Mutating a nanobody against a bacterial helix-turn-helix protein

The target was a bacterial helix-turn-helix protein, or possibly one domain of it. The site lay mostly on helices, with a short loop between them, and offered a hydrophobic patch bordered by charged and polar side chains.

Target sequence: MPSTNANKIERSELFNTLFSEAEERNEFHAAGVKIEIAEQIFRMMEKRNMTQADLARKLGKNRAYVSKILKGNTNFTIETLVLIARSLEAEWDFQLVTSC

Starting nanobody: QVQLVESGGALVQPGGSLRLSCAASGFTSDDYLMRWYRQAPGKEREWVAGMYVPNGLTSYEDSVKGRFTISRDDARNTVYLQMNSLKPEDTAVYYCNVDSDDDYWGQGTQVTVSS

Modelled complex:
């Protein structure tokens, strides 16, 4: 009887559904972090009285690159985050905290 | 051609309020950063507030935070600076600046806070 195969197929489909829902939650949280990073970059840039062109020059990039950063959709490498902070005469302070 | 026109500057008493406007025209997109600067007599021009127009991120100079609010209307071609609890040290010519493909500046509007 293929009831074992039907159960295996049904469990595999449930797993794929749960995995897809977990991926969507992760993407939602990642989007929040990207926006927070963009907001902090923007605020530091303004505090330093820098134009988009000024920051672009310090990064060795063009103004469009800085505009992309400020849109809040960029998934940065750690090296890029460090370069941005140094260009702003700043440092990132990362802390892992307990979820509420 | 991008053009910026500030308005709303006036003489007000300390503690008063003003709303400045910056009307922008000639843009082909709304992908720009709008700023307010001010320059008091004998001083260098200083940044006051900024907005990244596409997503509405805002930032303020420390001395105006909580008193000034930058905002944009739904048409997205006019940015405002609401100035509350005005102090004599807020007296300056206020300039609108757009940071996009190039830098654009308005001609300024005079704000005077005096008894």
């Amino acid at each position: 009887m293929p009831s074992t195969n039907a159960n295996k197929i049904e469990r595999s489909e449930l797993f794929n559904t749960l995995f897809s829902e977990a991926e969507e939650r992760n993407e939602f949280h990642a989007a929040g972090v990207k926006i927070e990073i963009a907001e902090q970059i923007f605020r530091m840039m303004e505090k330093r009285n820098m134009t988009q062109a000024d920051l672009a020059r310090k990064l060795g990039k063009n103004r469009a690159y800085v505009s992309k950063i400020l849109k809040g959709n960029t998934n940065f490498t750690i090296e890029t985050l460090v370069l941005i902070a140094r260009s702003l005469e700043a440092e990132w302070d990362f802390q892992l905290v307990t979820s509420c | 051609q991008v053009q910026l026109v500030e308005s709303g500057g006036a003489l007000v008493q300390p503690g008063g309020s003003l709303r400045l406007s910056c009307a922008a025209s000639g843009f082909t997109s709304d992908d720009y950063l709008m700023r307010w600067y001010r320059q008091a007599p004998g001083k260098e021009r200083e940044w006051v507030a900024g907005m990244y127009v596409p997503n509405g991120l805002t930032s303020y100079e420390d001395s105006v935070k909580g008193r000034f609010t930058i905002s944009r209307d739904d048409a997205r071609n006019t940015v405002y600076l609401q100035m509350n609890s005005l102090k004599p040290e807020d007296t300056a010519v206020y300039y609108c600046n757009v940071d996009s493909d190039d830098d654009y500046w308005g001609q300024g509007t005079q704000v005077t806070v005096s008894s």

Residues are numbered sequentially along each chain, not by an antibody scheme. All structures and outcomes here were computed, and none was confirmed by experiment.

In the starting model, the binder's CDR1 and CDR2 loops covered target Phe42, while CDR3 met target Thr51, Gln52 and Arg63. Binder Arg35 formed a salt bridge with target Glu46, and framework residues Tyr37 and Trp47 hydrogen-bonded to target Asn49 and Glu46, respectively. Each variant was made from, and compared with, the best design so far, called the incumbent. Mutations are always in the binder.

1. The first variant changed Leu33 to Gly in CDR1 and Tyr52 to Met in CDR2. Leu33 had rested against target Phe42, Glu46 and Gln52; Tyr52 had lain against target Phe42, Leu70 and Lys71 and hydrogen-bonded to Ser67. The pair was predicted to render the binder far less sticky. No reliable complex emerged, perhaps because both mutations stripped cover from the hydrophobic patch.

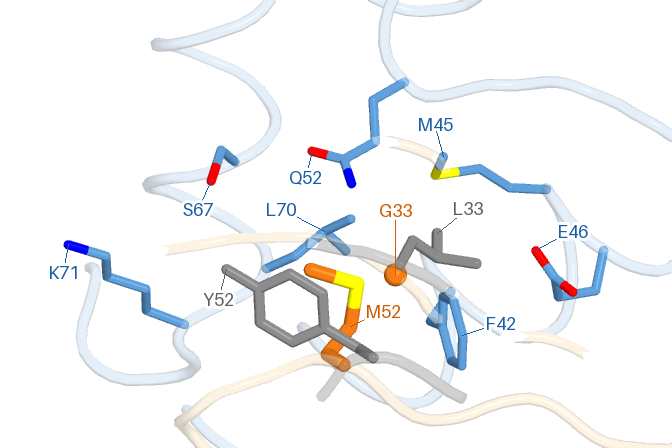
Leu33 to Gly and Tyr52 to Met near target Phe42, Gln52 and Leu70, with old side chains gray, new ones orange and target residues blue. Only one of the repeated predictions is pictured each time, with dashes for its possible hydrogen bonds; a bond that most other predictions lack is treated as absent in the text.

2. Next came Leu33 to Trp, beside target Phe42, and Asp103 to Ser in CDR3, where the aspartate had only grazed target Thr51. Introduced into the incumbent, they produced a large loss in predicted binding. The model could not place the binder with confidence; tryptophan was probably too bulky for the leucine's space.

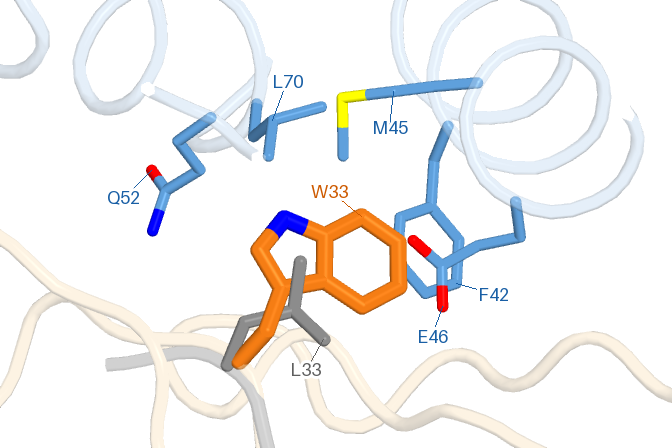
Leu33 to Trp, overlaid on the earlier pose, near target Phe42, Met45 and Gln52.

3. This variant combined Leu57 to Phe in CDR2 with Asp101 to Glu in CDR3. Leu57 had sat against target Ala38, Glu39 and Phe42, and Asp101 had brushed target Arg63. Predicted binding went sharply up, and this became the incumbent. Phe57 kept the leucine's contacts and also reached target Ile35, while Glu101 remained marginal. Wider coverage of the helix was a plausible cause, although neither mutation was tested alone.

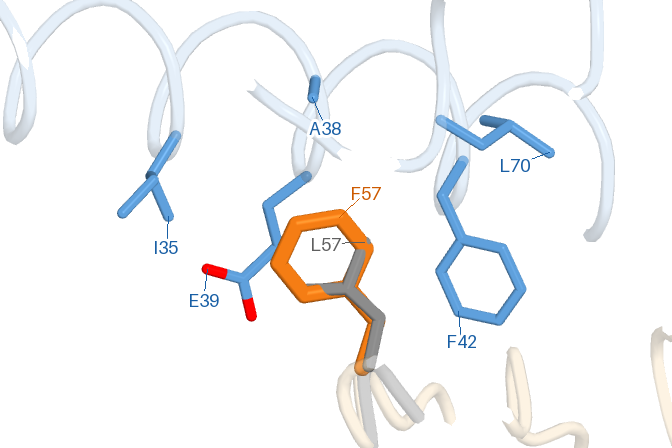
Leu57 to Phe beside target Ile35, Ala38, Glu39 and Phe42.

4. Leu33 to Trp was then paired with Phe57 to Leu. Leu33 now touched target Phe42, Met45 and Gln52, and Phe57 spanned target Ile35 to Phe42. The mutations greatly weakened predicted binding, leaving no trustworthy pose. Since the starting design had docked with Leu57, suspicion fell again on Trp33.

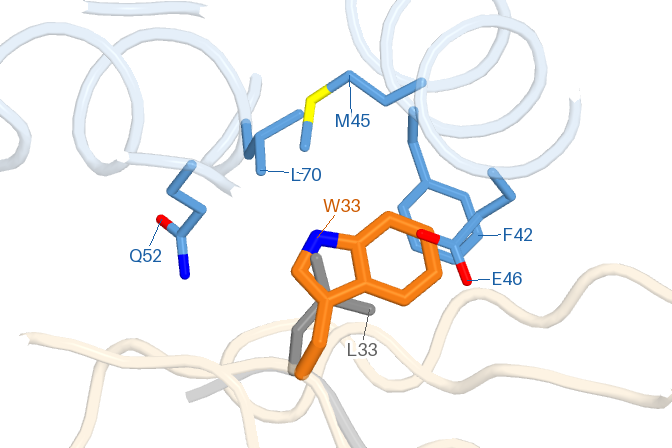
Leu33 to Trp, superimposed on the earlier pose, among target Phe42, Met45, Glu46 and Gln52.

5. The mutations here were Gly50 to Asp in CDR2 and Glu101 to Tyr. Gly50 had just reached target Phe42 and Glu46, and Glu101 target Arg63. The binder was now expected to bind far less readily, and its placement was uncertain. Aspartate may have crowded a tight spot and repelled target Glu46, while tyrosine removed a favorable charge near Arg63.

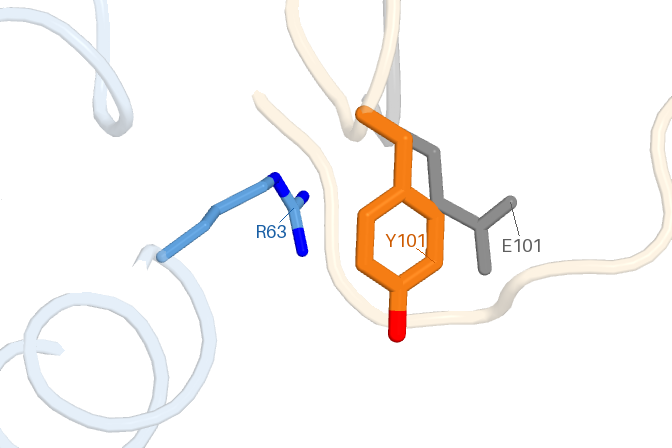
Glu101 to Tyr, overlaid on the earlier pose, near target Arg63.

6. In CDR1, Asp31 to Asn accompanied Leu33 to His. Asp31 had formed a salt bridge with target Lys71 and hydrogen bonds with Ser67 and, through its backbone, Arg63; Leu33 had touched target Phe42, Met45 and Gln52. The pair made the modelled binder less sticky. Asn31 held only target Ser67. His33 hydrogen-bonded to target Glu46 and Gln52 but lost Met45, and binder Asp99 traded a hydrogen bond to target Gln52 for a salt bridge with Arg63. The new polar contacts apparently did not repay the lost charge and hydrophobic packing.

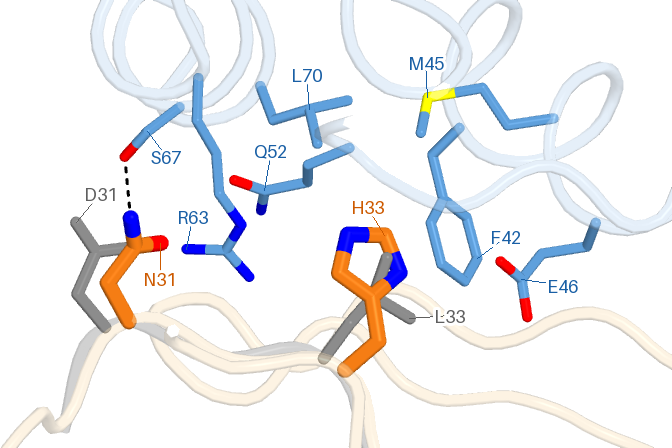
Asp31 to Asn and Leu33 to His near target Phe42, Glu46, Gln52 and Ser67.

7. Tyr52 to Arg was combined with Asp99 to Ser in CDR3. Tyr52 had covered target Phe42, Leu70 and Lys71, and Asp99 had lain against target Thr51 and hydrogen-bonded to Gln52. Together they produced a large loss in computed binding. The binder adopted a different pose, with Arg52 near target Ile35, Gly72 and Asn73 and Ser99 hardly engaged. Altering both anchors probably unseated it.

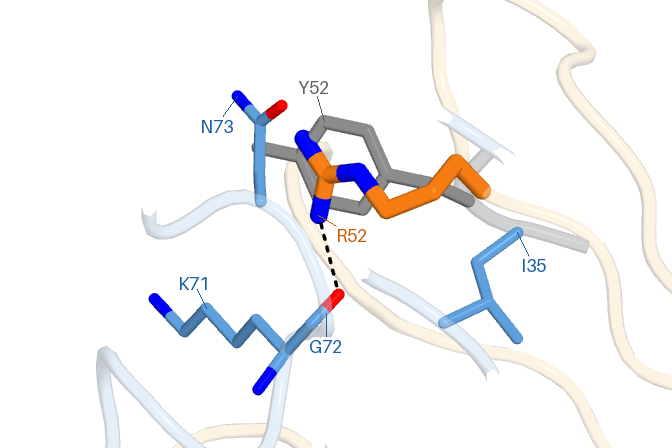
Tyr52 to Arg, with the old binder laid onto the variant's pose, near target Ile35, Lys71, Gly72 and Asn73.

8. This variant carried Asp31 to Glu and Asp103 to Pro. Asp31 had linked target Arg63, Ser67 and Lys71, whereas Asp103 had skimmed target Thr51. Predicted binding was down against the incumbent. Glu31 kept the salt bridge to target Lys71 but neither hydrogen bond, Pro103 made no steady contact, and binder Ser100 lost its backbone bond to target Arg63. Keeping the charge was not enough: the longer side chain may have fitted poorly, or proline may have distorted CDR3.

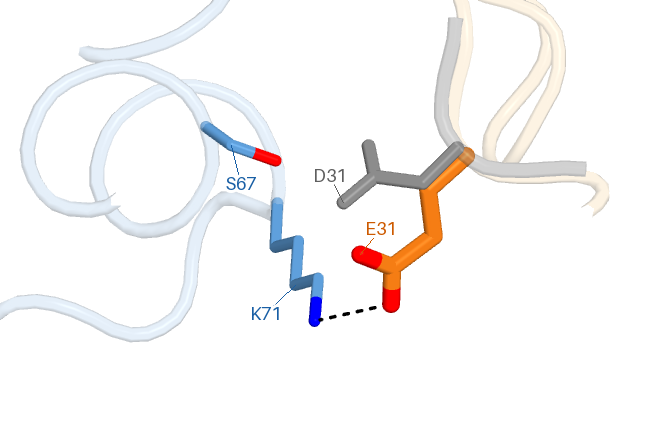
Asp31 to Glu beside target Ser67 and Lys71.

9. Arg35 to Lys in CDR1 came with Thr58 to Gly in CDR2. Arg35 had paired with target Glu46 and hydrogen-bonded to the Met50 backbone; the backbone of Thr58 had bonded to target Arg43. The mutations severely weakened predicted binding, and no dependable pose remained. Lysine probably could not bridge both partners as arginine's broad guanidinium group had, and glycine may have loosened the backbone.

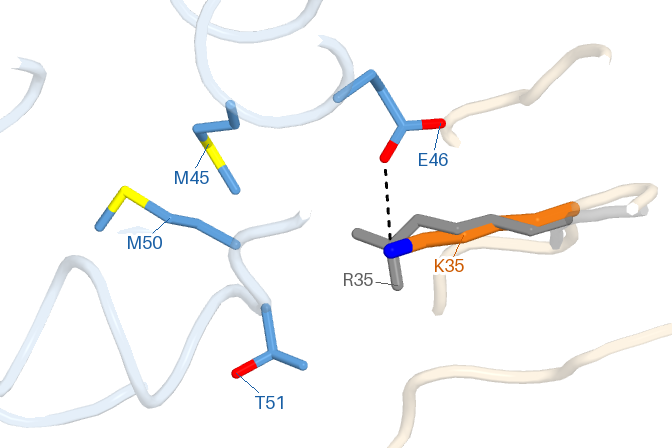
Arg35 to Lys near target Met45, Glu46, Met50 and Thr51.

10. Tyr52 to Phe was tried with Asp103 to Asn. Besides covering the hydrophobic patch, Tyr52 had hydrogen-bonded to target Ser67, while Asp103 had scarcely met target Thr51. The binder was now predicted to bind more readily, and both mutations were carried forward. Phe52 packed against target Phe42, Ser67, Leu70 and Lys71, and Asn103 stayed peripheral. The hydroxyl seemed dispensable, perhaps because its hydrogen bonds barely repaid the cost of shedding water, though Asn103 may also have contributed.

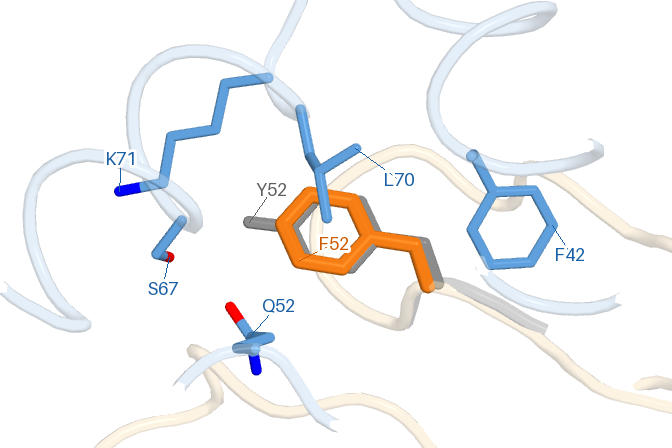
Tyr52 to Phe among target Phe42, Ser67, Leu70 and Lys71.

11. Phe52 to Leu was joined by Ser100 to Asp in CDR3. Phe52 had covered target Phe42, Ser67, Leu70 and Lys71, and the Ser100 backbone had bonded to target Arg63. The pair rendered the modelled binder much less sticky. Leu52 reached only target Phe42 and Leu70. Asp100 gained a salt bridge to target Arg63, but binder Glu101 lost one it had been making there, so the likely net effect was poorer packing with no electrostatic gain.

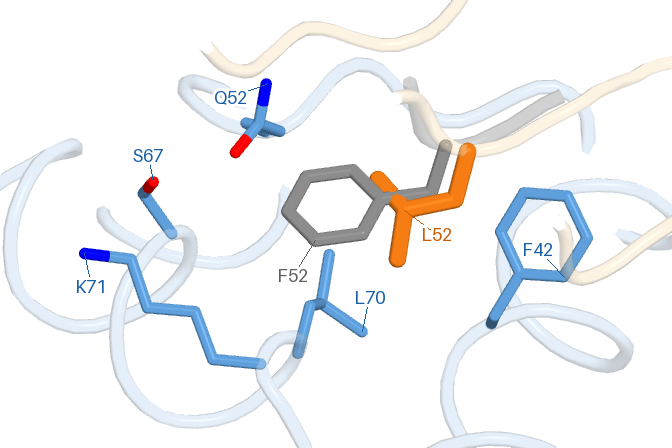
Phe52 to Leu near target Phe42, Ser67, Leu70 and Lys71.

12. The next mutations were Phe52 to Asn, on the hydrophobic patch, and Asp99 to Pro, at the residue holding target Thr51 and Gln52. Introduced into the incumbent, they caused a large predicted loss in binding. No credible complex formed. Asparagine is small and polar for that patch, and proline cannot donate a backbone hydrogen bond, so either could have been responsible.

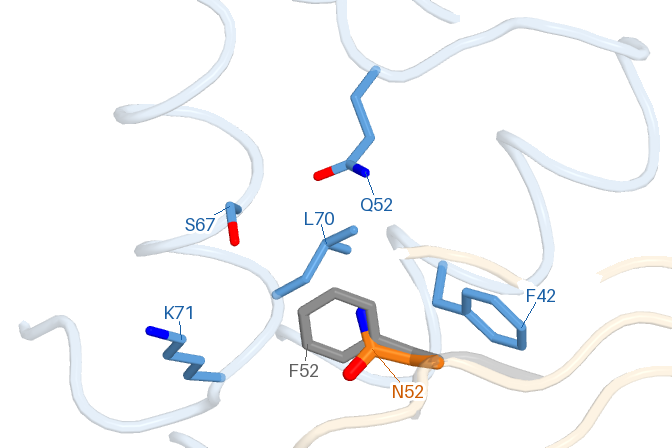
Phe52 to Asn, overlaid on the earlier pose, near target Phe42, Leu70 and Lys71.

13. Phe52 to His and Phe57 to Asn replaced the CDR2 rings that flanked target Phe42. Computed binding went far down. The binder shifted, placing His52 against target Lys71 and Asn73, and Asn57 against target Ala31. Neither touched target Phe42 any longer, suggesting that hydrophobic contact had held the loop in place.

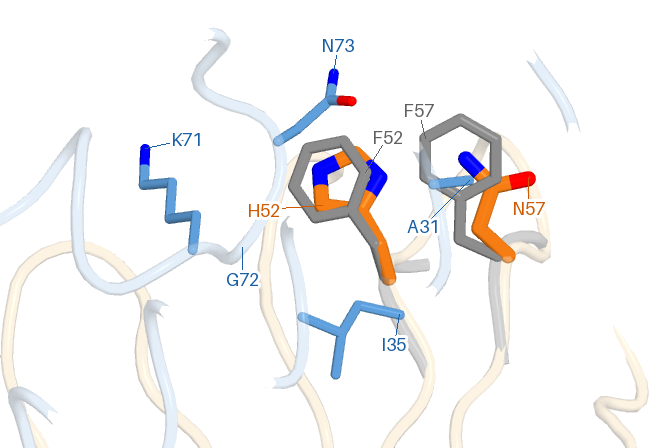
Phe52 to His and Phe57 to Asn, with the old binder laid onto the variant's pose, near target Ala31, Lys71 and Asn73.

14. Gly50 to Ser and Phe57 to Trp enlarged a residue close to target Phe42 and Glu46 and another lying along target Ile35 to Phe42. They greatly weakened predicted binding. In an altered pose, Ser50 hydrogen-bonded to target Glu39, and Trp57 met target Ile35, Glu36 and Glu39. The original arrangement may have lacked room for one or both.

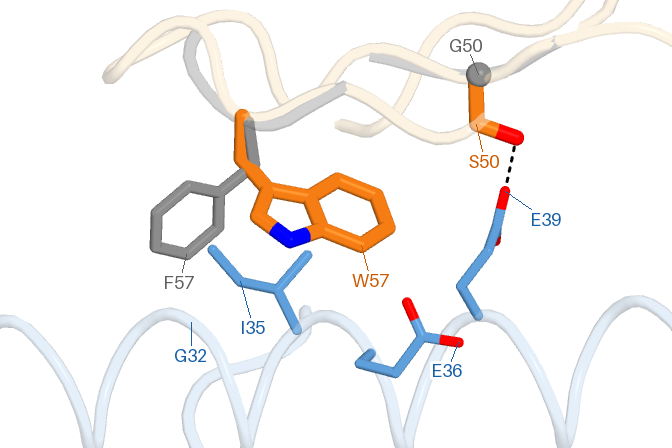
Gly50 to Ser and Phe57 to Trp, with the old binder laid onto the variant's pose, near target Ile35, Glu36 and Glu39.

15. Leu33 to Ile was paired with Phe57 to Leu. In this incumbent, Leu33 had touched target Phe42 and Glu46, and Phe57 had extended to target Ile35. The binder was expected to bind about as before, so the incumbent stayed. Ile33 contacted target Phe42 and Gln52, Leu57 lost target Ile35, and binder Asp31 lost its bond to target Ser67. Either isoleucine offset a loss at position 57, or the ring there mattered less than variant 3 had suggested.

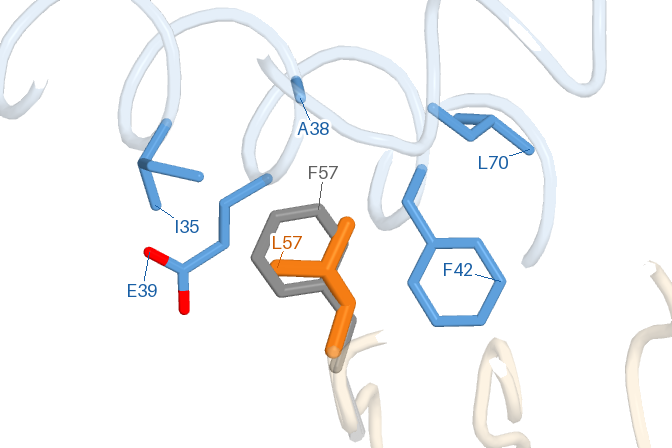
Phe57 to Leu beside target Ile35, Ala38, Glu39 and Phe42.

16. Within CDR2, Phe52 to Trp was combined with Asn55 to Asp. Phe52 had packed between target Phe42 and Lys71, and Asn55 had hydrogen-bonded to the backbone of target Leu70 and Lys71. The modelled binder became far less sticky. Trp52 kept much of the packing and bonded to the target Leu70 backbone, but lost Lys71. Asp55 drifted almost out of contact, and binder Asp31 lost its bond to target Ser67. Aspartate's side chain cannot donate hydrogen bonds to backbone carbonyls, and the larger ring may have displaced its neighbors.

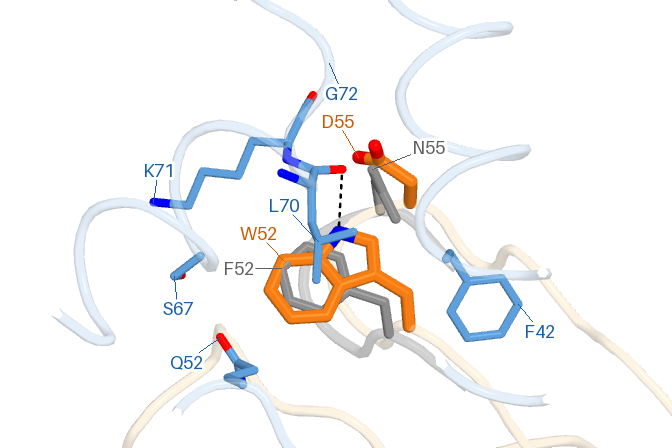
Phe52 to Trp and Asn55 to Asp near target Phe42, Ser67, Leu70 and Lys71.

17. Phe52 to Arg, on the hydrophobic patch, came with Asn103 to Asp, at the fringe by target Thr51. The pair produced a large loss in predicted binding. Arg52 still touched target Phe42, Leu70 and Lys71 and bonded to the Ser67 backbone, while binder Glu101 lost its salt bridge to target Arg63. Earlier incumbents had tolerated Asp103, so the likelier cause was a positive charge on a nonpolar surface beside target Lys71.

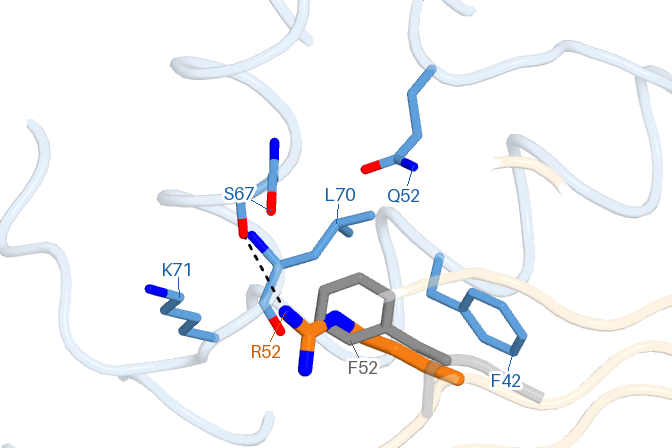
Phe52 to Arg among target Phe42, Ser67, Leu70 and Lys71.

18. Asp31 to Gln and Asp99 to Asn swapped acids for amides. Asp31 had held target Ser67 and Lys71, and Asp99 target Thr51 and Gln52. Predicted binding fell steeply, and the model found no convincing pose. The binder probably needed negative charge facing target Lys71 and Arg63, though the separate effects were unresolved.

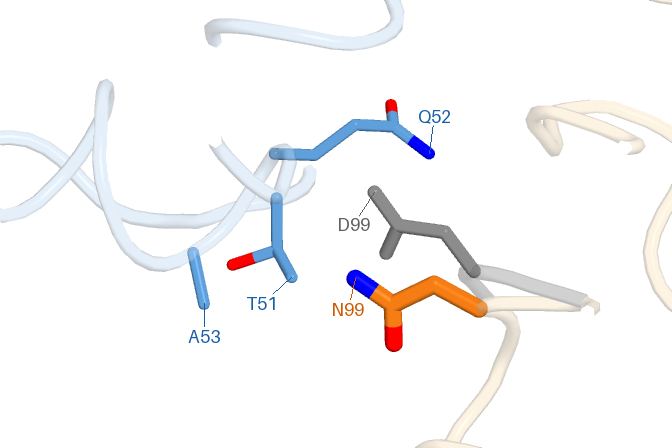
Asp99 to Asn, overlaid on the earlier pose, near target Thr51, Gln52 and Ala53.

19. Tyr32 to Thr and Leu33 to Ile changed neighbors in CDR1. Tyr32 had grazed target Gln52, and Leu33 had touched target Phe42 and Glu46. The mutations strengthened predicted binding, and both were kept. Thr32 made only faint contacts, and Ile33 packed against target Phe42 and Gln52. Binder Asp31 gained a backbone bond to target Gln52 and packing against Ser67, although binder Glu101 lost its salt bridge to target Arg63. The two beta-branched residues may have settled CDR1 closer to the target.

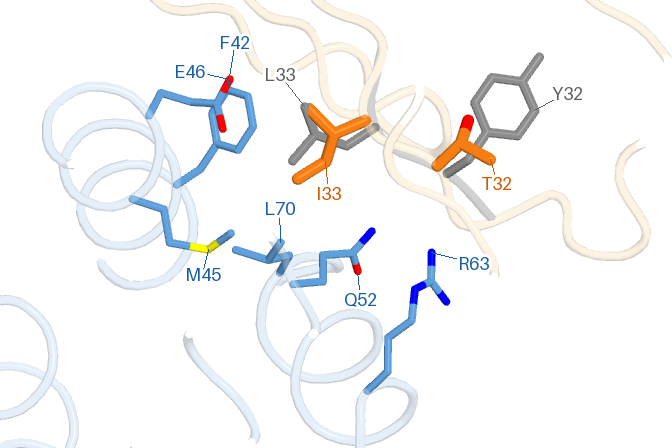
Tyr32 to Thr and Leu33 to Ile near target Phe42, Glu46, Gln52 and Arg63.

Variant 19 was the best design overall, with a confidently modelled interface and far stronger predicted binding than the start. It carried Thr32, Ile33, Phe52, Phe57, Glu101 and Asn103.

Final nanobody: QVQLVESGGALVQPGGSLRLSCAASGFTSDDTIMRWYRQAPGKEREWVAGMFVPNGFTSYEDSVKGRFTISRDDARNTVYLQMNSLKPEDTAVYYCNVDSEDNYWGQGTQVTVSS

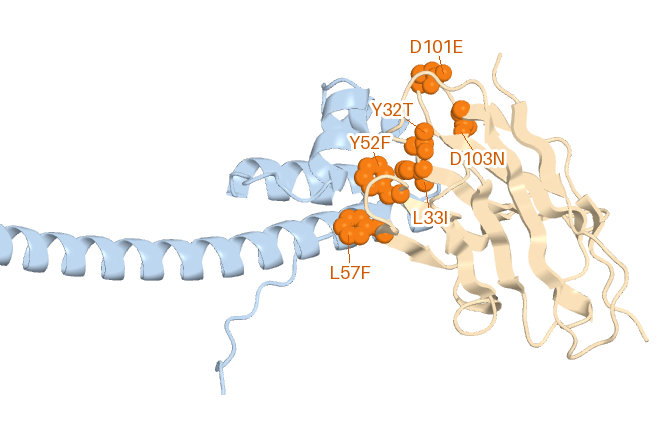
The final complex, with the target pale blue, the binder pale orange and side chains that differ from the start as orange spheres.

The predictions favored closely fitted hydrophobic cover for target Phe42 and Leu70: isoleucine or leucine at binder position 33, phenylalanine at 52, and phenylalanine or possibly leucine at 57. Around that core, they favored keeping binder Asp31 facing target Lys71, Arg35 facing target Glu46 and Met50, Asn55 at the target Leu70 backbone, and Asp99 by target Gln52 and Arg63. The framework contacts of binder Tyr37 and Trp47 persisted but were never tested.

Because every mutation came in a pair, these preferences remain inferences. The predictions argued against tryptophan at binder positions 33, 52 and 57, against glycine at 33, against charged or small polar residues in that core, and against any side chain tried in place of binder Gly50. Even conservative replacements of the charged anchors accompanied predicted losses, and new hydrogen bonds or salt bridges did not rescue variants that gave up hydrophobic fit.